Scientist: The target is the damage-inducible protein DinB from Balneolaceae, possibly just one domain of it, and the binder is a 63-residue minibinder.

Target: MKKCKGVLLSILVVLCWIQPLQAQETNNFKDQFNGHFDYASRVLALAEAMPAEKYSWRPDDGVMSVEEVYTHIARYNYYYLESSFGIPAPDDVDVENIESITGKEKVVDILKRSIEHVKGAIEEMPDSKLQEETQMYGNTVNGQAVLLQLITHKSEHVGQSIAYARMNGIVPPWNR

Starting design: SRNVDYSDFEAFFNVLDDSENDPKFYIIFFKEEDDKLKFYVQDGDGDVSEISQEEAIEYFKLL

A model of the two together, with the target as the first chain:
């Protein structure tokens, strides 16, 4: 009786301290991804604030224009999910030609749709996909590495978009 | 030339220059100061330099 109670208590303490490793680590990464992705998605508010007449502006030849940066972000929101996870874009989205879309209304629409597509894909993604091997740019990586690349690539172009806005005298909405 | 406090800046972005045998990474960052947009570059050694807007645009070509 005394030894059984002591063993049961020790088992309960161990179970409390050893949480399921797989569940906690998997949930923590998706939460961190969502937080970073939501922050980088502030570029949508910038695109909405950017005047339509500035959408074709570029700082120099050989550099993407304002709208090309936004559509480039949108393209790669779809690209990594399809290329590395086999998650297709919606049938009415031609991923390879997204960067040919011009004009504020259409560009804001595809940017917004691409952001919502990533959010939905992460919500539906089985946690096992984070550790599964896949391909990215001809290299074997895991799903976590692909998602980190998606965020890193997006954040670089968000910085570029902010610089473009400032070069045109546009203050980002979150800096007003 | 120690650590840069990037929180003092509007935004920053990494740039890879792999045009030579030895790829080089740069961090471009900027802020508005006295109603002027100012750009900076940090190289792989951590050295920070103020650069012109024209020079910053050349780094944009690598994105």
């Amino acid at each position: 009786m005394k030894k059984c109670k002591g063993v049961l208590l020790s088992i309960l303490v161990v179970l409390c301290w050893i949480q399921p490793l797989q569940a906690q680590e998997t949930n923590n990464f998706k939460d961190q991804f969502n937080g970073h992705f939501d922050y980088a998605s502030r570029v949508l508010a910038l695109a909405e604030a950017m005047p339509a007449e500035k959408y074709s502006w570029r700082p120099d030849d050989g550099v993407m224009s304002v709208e090309e940066v936004y559509t480039h972000i949108a393209r790669y929101n779809y690209y990594y999910l399809e290329s590395s996870f086999g998650i297709p874009a919606p049938d009415d989205v031609d991923v390879e030609n997204i960067e040919s879309i011009t004009g504020k209304e259409k560009v804001v629409d595809i940017l917004k749709r691409s952001i919502e597509h990533v959010k939905g894909a992460i919500e539906e993604m089985p946690d096992s996909k984070l550790q599964e091997e896949t391909q990215m740019y001809g290299n074997t990586v895991n799903g976590q590495a692909v998602l980190l690349q998606l965020i890193t690539h997006k954040s670089e172009h968000v910085g570029q978009s902010i610089a473009y806005a400032r070069m045109n005298g546009i203050v980002p909405p979150w800096n007003r | 030339s120690r650590n840069v406090d990037y929180s003092d800046f509007e935004a920053f972005f990494n740039v890879l220059d792999d045009s030579e045998n030895d790829p080089k990474f740069y961090i471009i960052f900027f802020k508005e100061e006295d109603d002027k947009l100012k750009f900076y570059v940090q190289d792989g050694d951590g050295d920070v330099s103020e650069i012109s807007q024209e020079e910053a645009i050349e780094y944009f070509k690598l994105l």

How does the binder sit?

Colleague: All structures and binding changes here are computational predictions, not observations. The binder's three strands and helix meet a helical stretch of the target, Glu156 to Met167. On the strands, Phe13 lies against the target's Glu156 and Gly159, Phe30 against Ile162 and Ala163, and Leu37 and Phe39 against Met167, while Glu10 and Glu32 form salt bridges with its Arg166. The binder's helix reaches the target's Tyr164, Met167 and the loop from Pro59 to Val63.

This design is our template, and any mutant that improves on the template replaces it.

Scientist: What does Asn14→Pro do? The binder's Asn14, on the first strand, only grazes the target's Glu156.

Colleague: Predicted affinity is about the same, so the template stays. Proline grazes Glu156 too, and the binder's Glu10 gains a hydrogen bond to the target's Asn175, with no evident benefit.

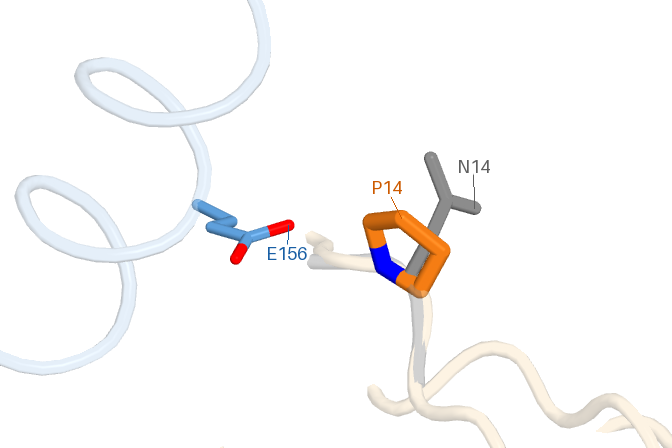
Asn14→Pro beside the target's Glu156, with the old side chain in gray, the new one in orange and target residues in blue. The close-ups each come from a single predicted structure, whose polar contacts are dashed; some don't hold up in repeat predictions, and the text doesn't count them.

Scientist: And Glu20→Gly, in a binder loop that makes no lasting contact with the target?

Colleague: That leaves predicted affinity essentially unchanged. Glycine makes none either, so the charge seems dispensable.

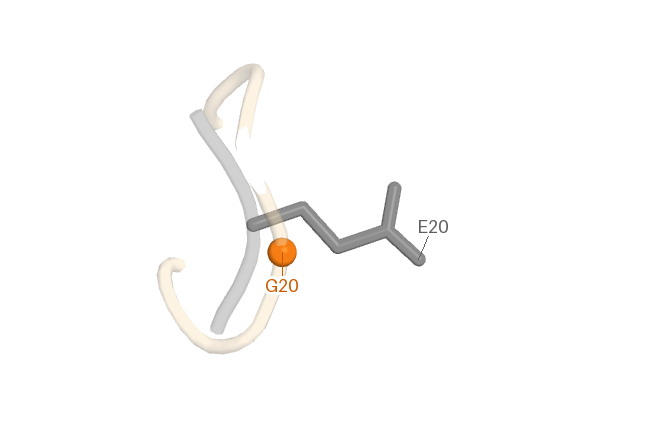
Glu20→Gly, with the old binder overlaid on the new pose and no target residue near enough to draw.

Scientist: The binder's Phe12, on the first strand, has no consistent target partner. What about Phe12→Leu?

Colleague: Predicted affinity holds level. Leucine brushes the target's Ser155 and Gly159, probably too lightly to matter.

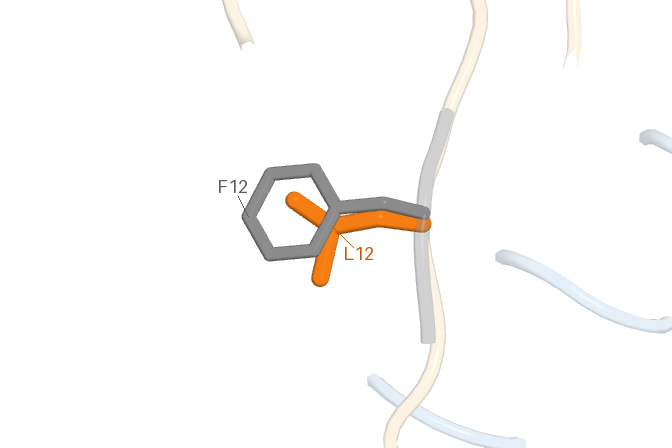
Phe12→Leu, with no target residue near enough to draw.

Scientist: Its neighbor Phe13 rests on the target's Glu156 and Gly159. How does Phe13→His fare?

Colleague: Predicted affinity is lower, and we keep phenylalanine. The mutant cannot be placed reliably, so its contacts are unknown. Glycine has no side chain and leaves a flat patch on a helix, which a nonpolar ring may cover better than polar histidine.

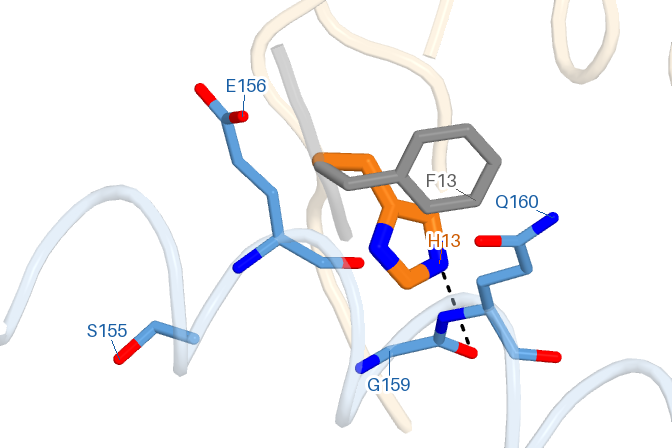
Phe13→His with the target's Ser155, Glu156, Gly159 and Gln160.

Scientist: In the binder's helix, Phe60 presses against the target's Tyr164 and Met167. What happens with Phe60→Met?

Colleague: Predicted affinity is much higher, and this mutant becomes the template. Methionine keeps those partners and also reaches the target's Val63. Its flexible, nonpolar chain probably fits between helix and loop better than a rigid ring. The bond from Glu10 to Asn175 appears as well, but it brought no gain with Asn14→Pro.

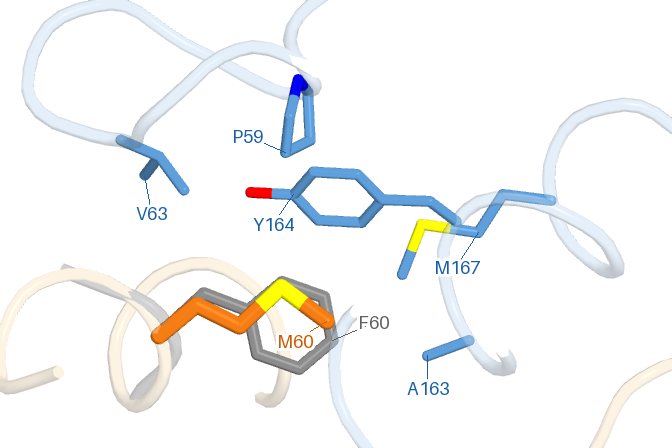
Phe60→Met with the target's Pro59, Val63, Ala163, Tyr164 and Met167, the old binder overlaid on the new pose.

Scientist: What about Phe30→His, where the binder's second strand covers the target's Ile162 and Ala163?

Colleague: Here predicted affinity is much lower, so Phe30 stays. Histidine touches the same residues, but the binder's Glu10 loses its contact with Ile162 and its bond to Asn175. Burying polar nitrogens against hydrocarbon side chains is likely costly.

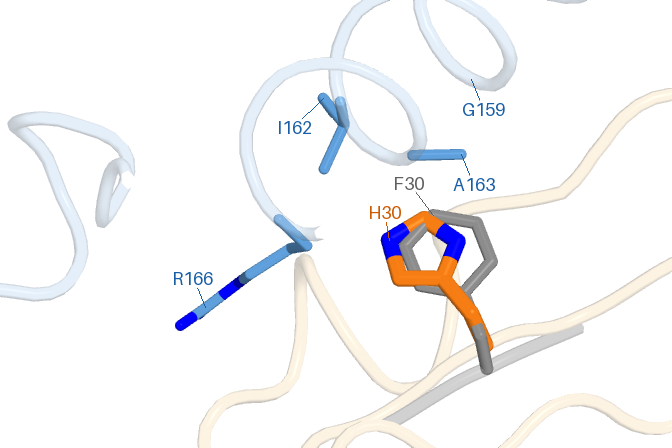
Phe30→His with the target's Gly159, Ile162, Ala163 and Arg166.

Scientist: In this template, the binder's Phe13 sits on the target's Gly159. What does Phe13→Thr give?

Colleague: Much lower predicted affinity, and the mutation is dropped. Threonine contacts the target's Glu156 and hydrogen-bonds to its backbone, but no longer covers Gly159. The binder's Met60 also loses Val63 and Tyr164, and Glu10 loses Asn175. Together with histidine, this suggests that a large nonpolar side chain here helps seat the binder, and a new hydrogen bond is no substitute.

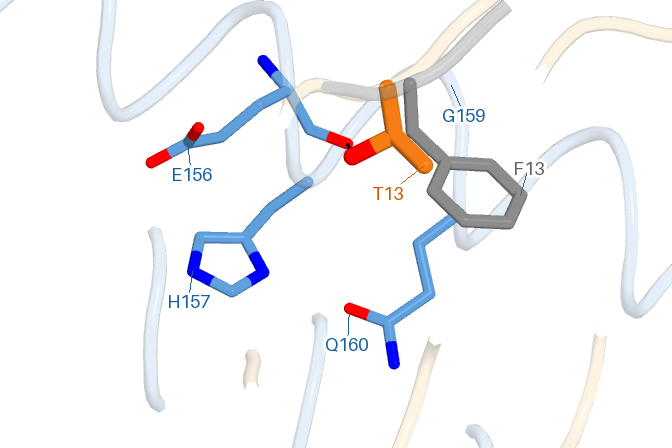
Phe13→Thr with the target's Glu156, His157, Gly159 and Gln160.

Scientist: And Phe12→Leu alongside Met60? The binder's Phe12 now skims the target's Gly159.

Colleague: There is no real change in predicted affinity. Leucine skims it too, and the binder's Asn14 settles against the target's Glu156, apparently adding little. The template stands.

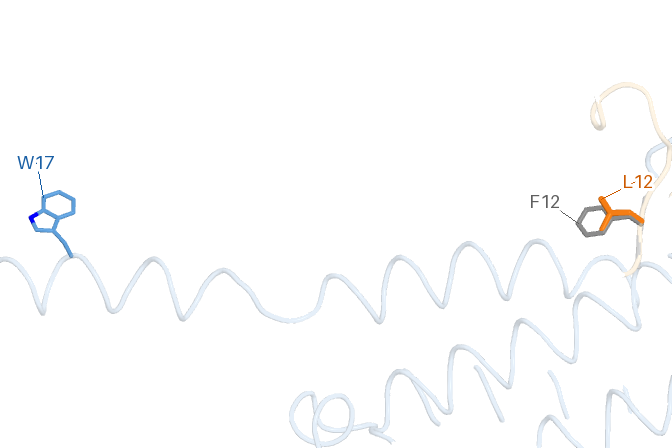
Phe12→Leu with the target's Trp17.

Scientist: What of Asp18→Gln, at a binder loop position with no regular target contact?

Colleague: Predicted affinity hardly moves. Glutamine finds no steady partner either, which may be why removing the charge matters so little.

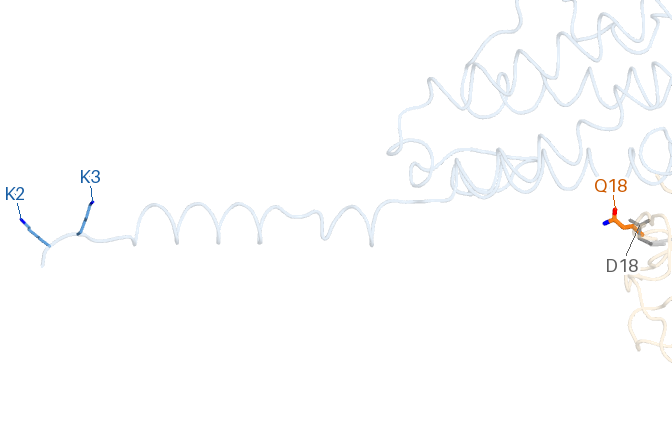
Asp18→Gln with the target's Lys2 and Lys3.

Scientist: Glu32, on the binder's second strand, forms a salt bridge with the target's Arg166. How does Glu32→Met do?

Colleague: Predicted affinity is higher, giving a new template that carries Met32 and Met60. Methionine lies against Arg166, and the binder's Phe30 now reaches Gly159. Arginine has a hydrocarbon stem that suits nonpolar packing, and with Glu10 also pairing with its charge, Glu32's salt bridge may have been worth little.

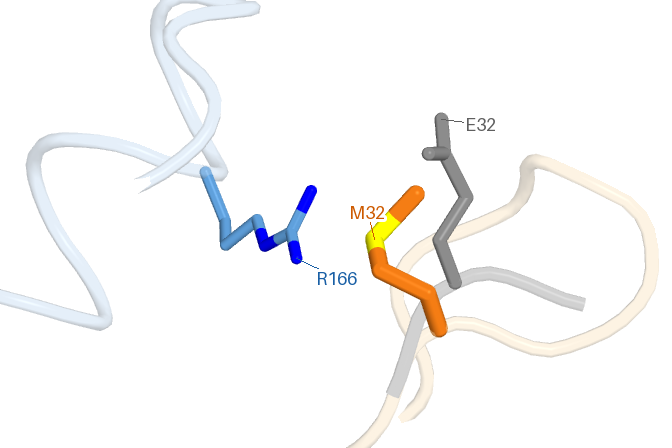
Glu32→Met with the target's Arg166.

Scientist: And Asp43→Asn? That residue, on the binder's third strand, doesn't engage the target.

Colleague: The mutant matches the template in predicted affinity and isn't kept. Asparagine also stays clear, so the charge presumably plays little part.

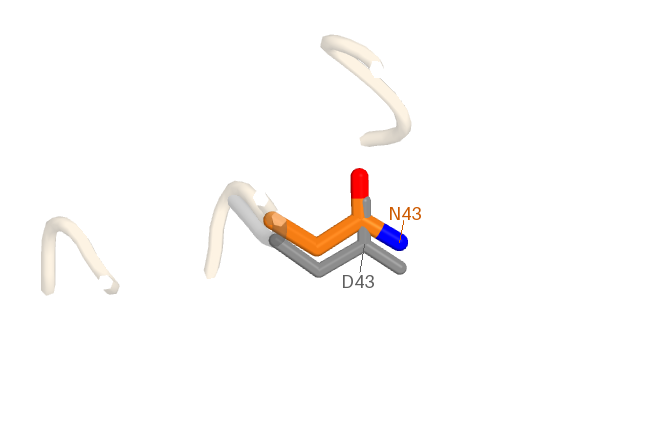
Asp43→Asn, with no target residue near enough to draw.

Scientist: Val41, on that same strand, also lacks a target partner. What about Val41→Ala?

Colleague: Again predicted affinity is similar. Alanine has no partner either, so the trimming seems to spare the interface.

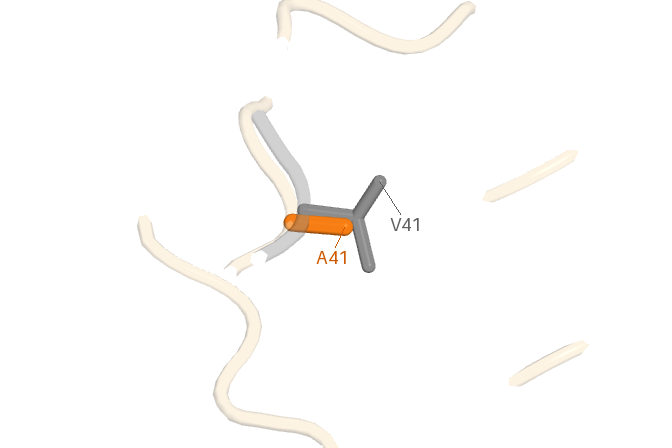
Val41→Ala, with no target residue near enough to draw.

Scientist: With both methionines present, the binder's Phe12 lightly touches the target's Glu156 and Gly159. What does Phe12→Leu do now?

Colleague: It makes little difference to predicted affinity. Leucine keeps the same faint contacts, so position 12 looks peripheral in each template.

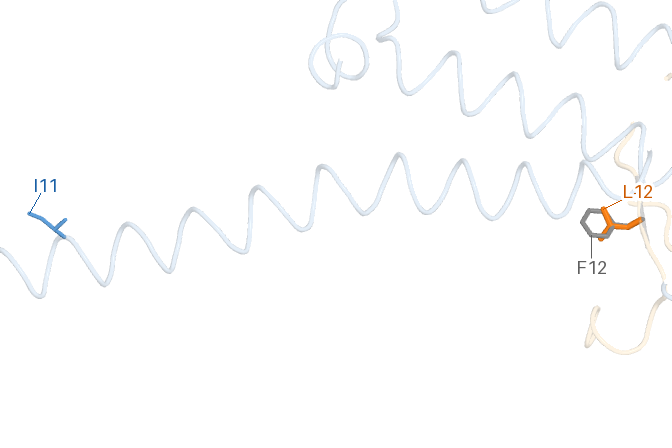
Phe12→Leu with the target's Ile11.

Scientist: How about Arg2→Lys, in the binder's opening loop, which has no stable contact with the target?

Colleague: Predicted affinity stays about level. Lysine keeps the charge and likewise has no partner. The binder's Lys61 stops packing against the target's Asp60, at no apparent cost.

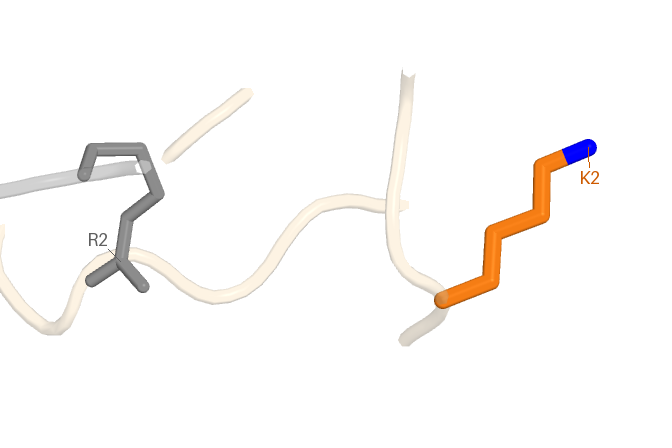
Arg2→Lys, with the old binder overlaid on the new pose and no target residue near enough to draw.

Scientist: In the template, Lys61 of the binder's helix leans on the target's Asp60 and Val63 and forms a salt bridge with Asp60. What about Lys61→Asn?

Colleague: With that mutation predicted affinity is lower, so lysine remains. Asparagine touches the target's Gly62 instead, the binder shifts, and its Phe30 leaves Gly159. The binder's Glu58 also moves away from the like-charged Asp60, evidently without making up the loss. Short, neutral asparagine probably cannot replace lysine's reach and charge.

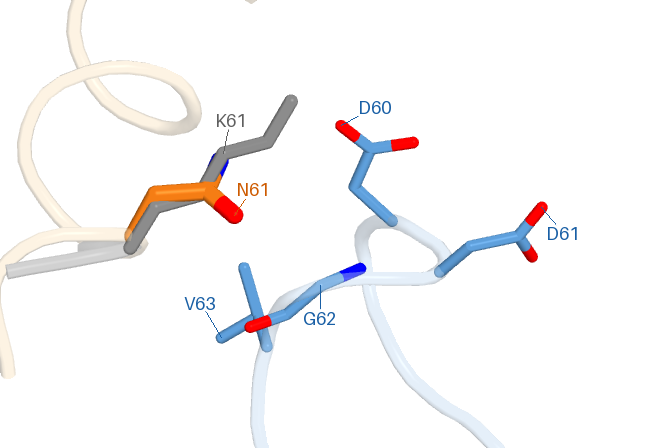
Lys61→Asn with the target's Asp60, Asp61, Gly62 and Val63.

Scientist: And Arg2→Met, at that binder loop position without a target partner?

Colleague: Predicted affinity is much the same, and the template is retained. Methionine makes no lasting contact. The binder's placement shifts, which the contacts don't explain.

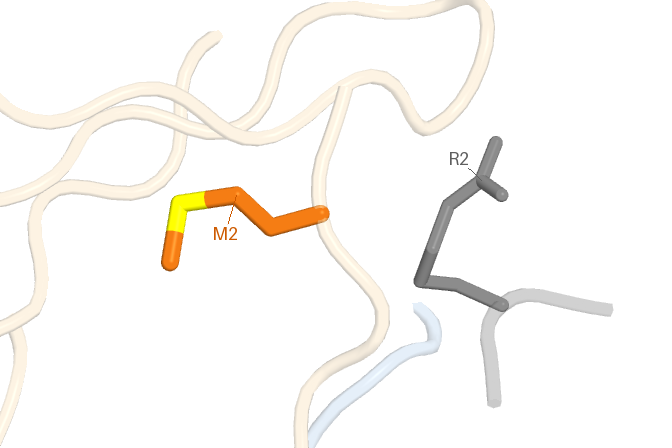
Arg2→Met, with the old binder overlaid on the new pose and no target residue near enough to draw.

Scientist: Which design is best overall?

Colleague: The one with Phe60→Met and Glu32→Met. Its predicted affinity is much higher than the starting design's, and its interface is modelled with confidence.

Final design: SRNVDYSDFEAFFNVLDDSENDPKFYIIFFKMEDDKLKFYVQDGDGDVSEISQEEAIEYMKLL

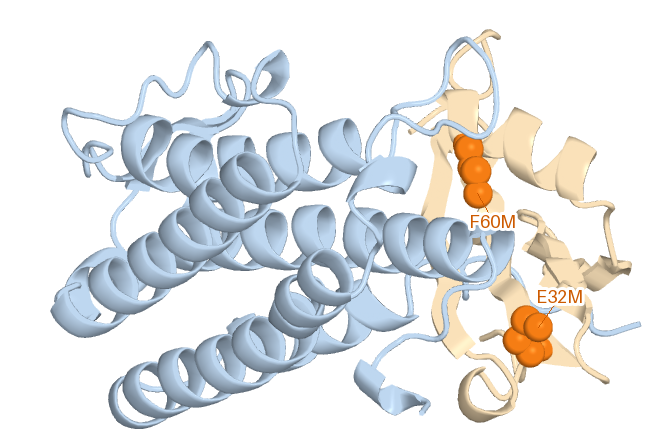
The final complex, with the target in pale blue, the binder in pale orange and the side chains that differ from the start as orange spheres.

Scientist: So what does this target want from a binder?

Colleague: The predictions favor nonpolar cover for its helix and a positive charge at its acidic loop. That means a flexible methionine at binder position 60, against the target's Val63, Tyr164 and Met167, and another at 32, along Arg166. They favor phenylalanine at 30, over Gly159, Ile162 and Ala163, and lysine at 61, paired with Asp60. Phenylalanine is also preferred at 13, although it isn't among the final model's main contacts.

The binder's Glu10, Ala11, Leu37, Phe39, Gln53, Ile57 and Leu63 line the interface too, but no mutant tests them. The predictions argue against polar replacements at 13 and 30, or a short, neutral residue at 61, and show little to gain from the mutations at peripheral positions 2, 12, 14, 18, 20, 41 and 43.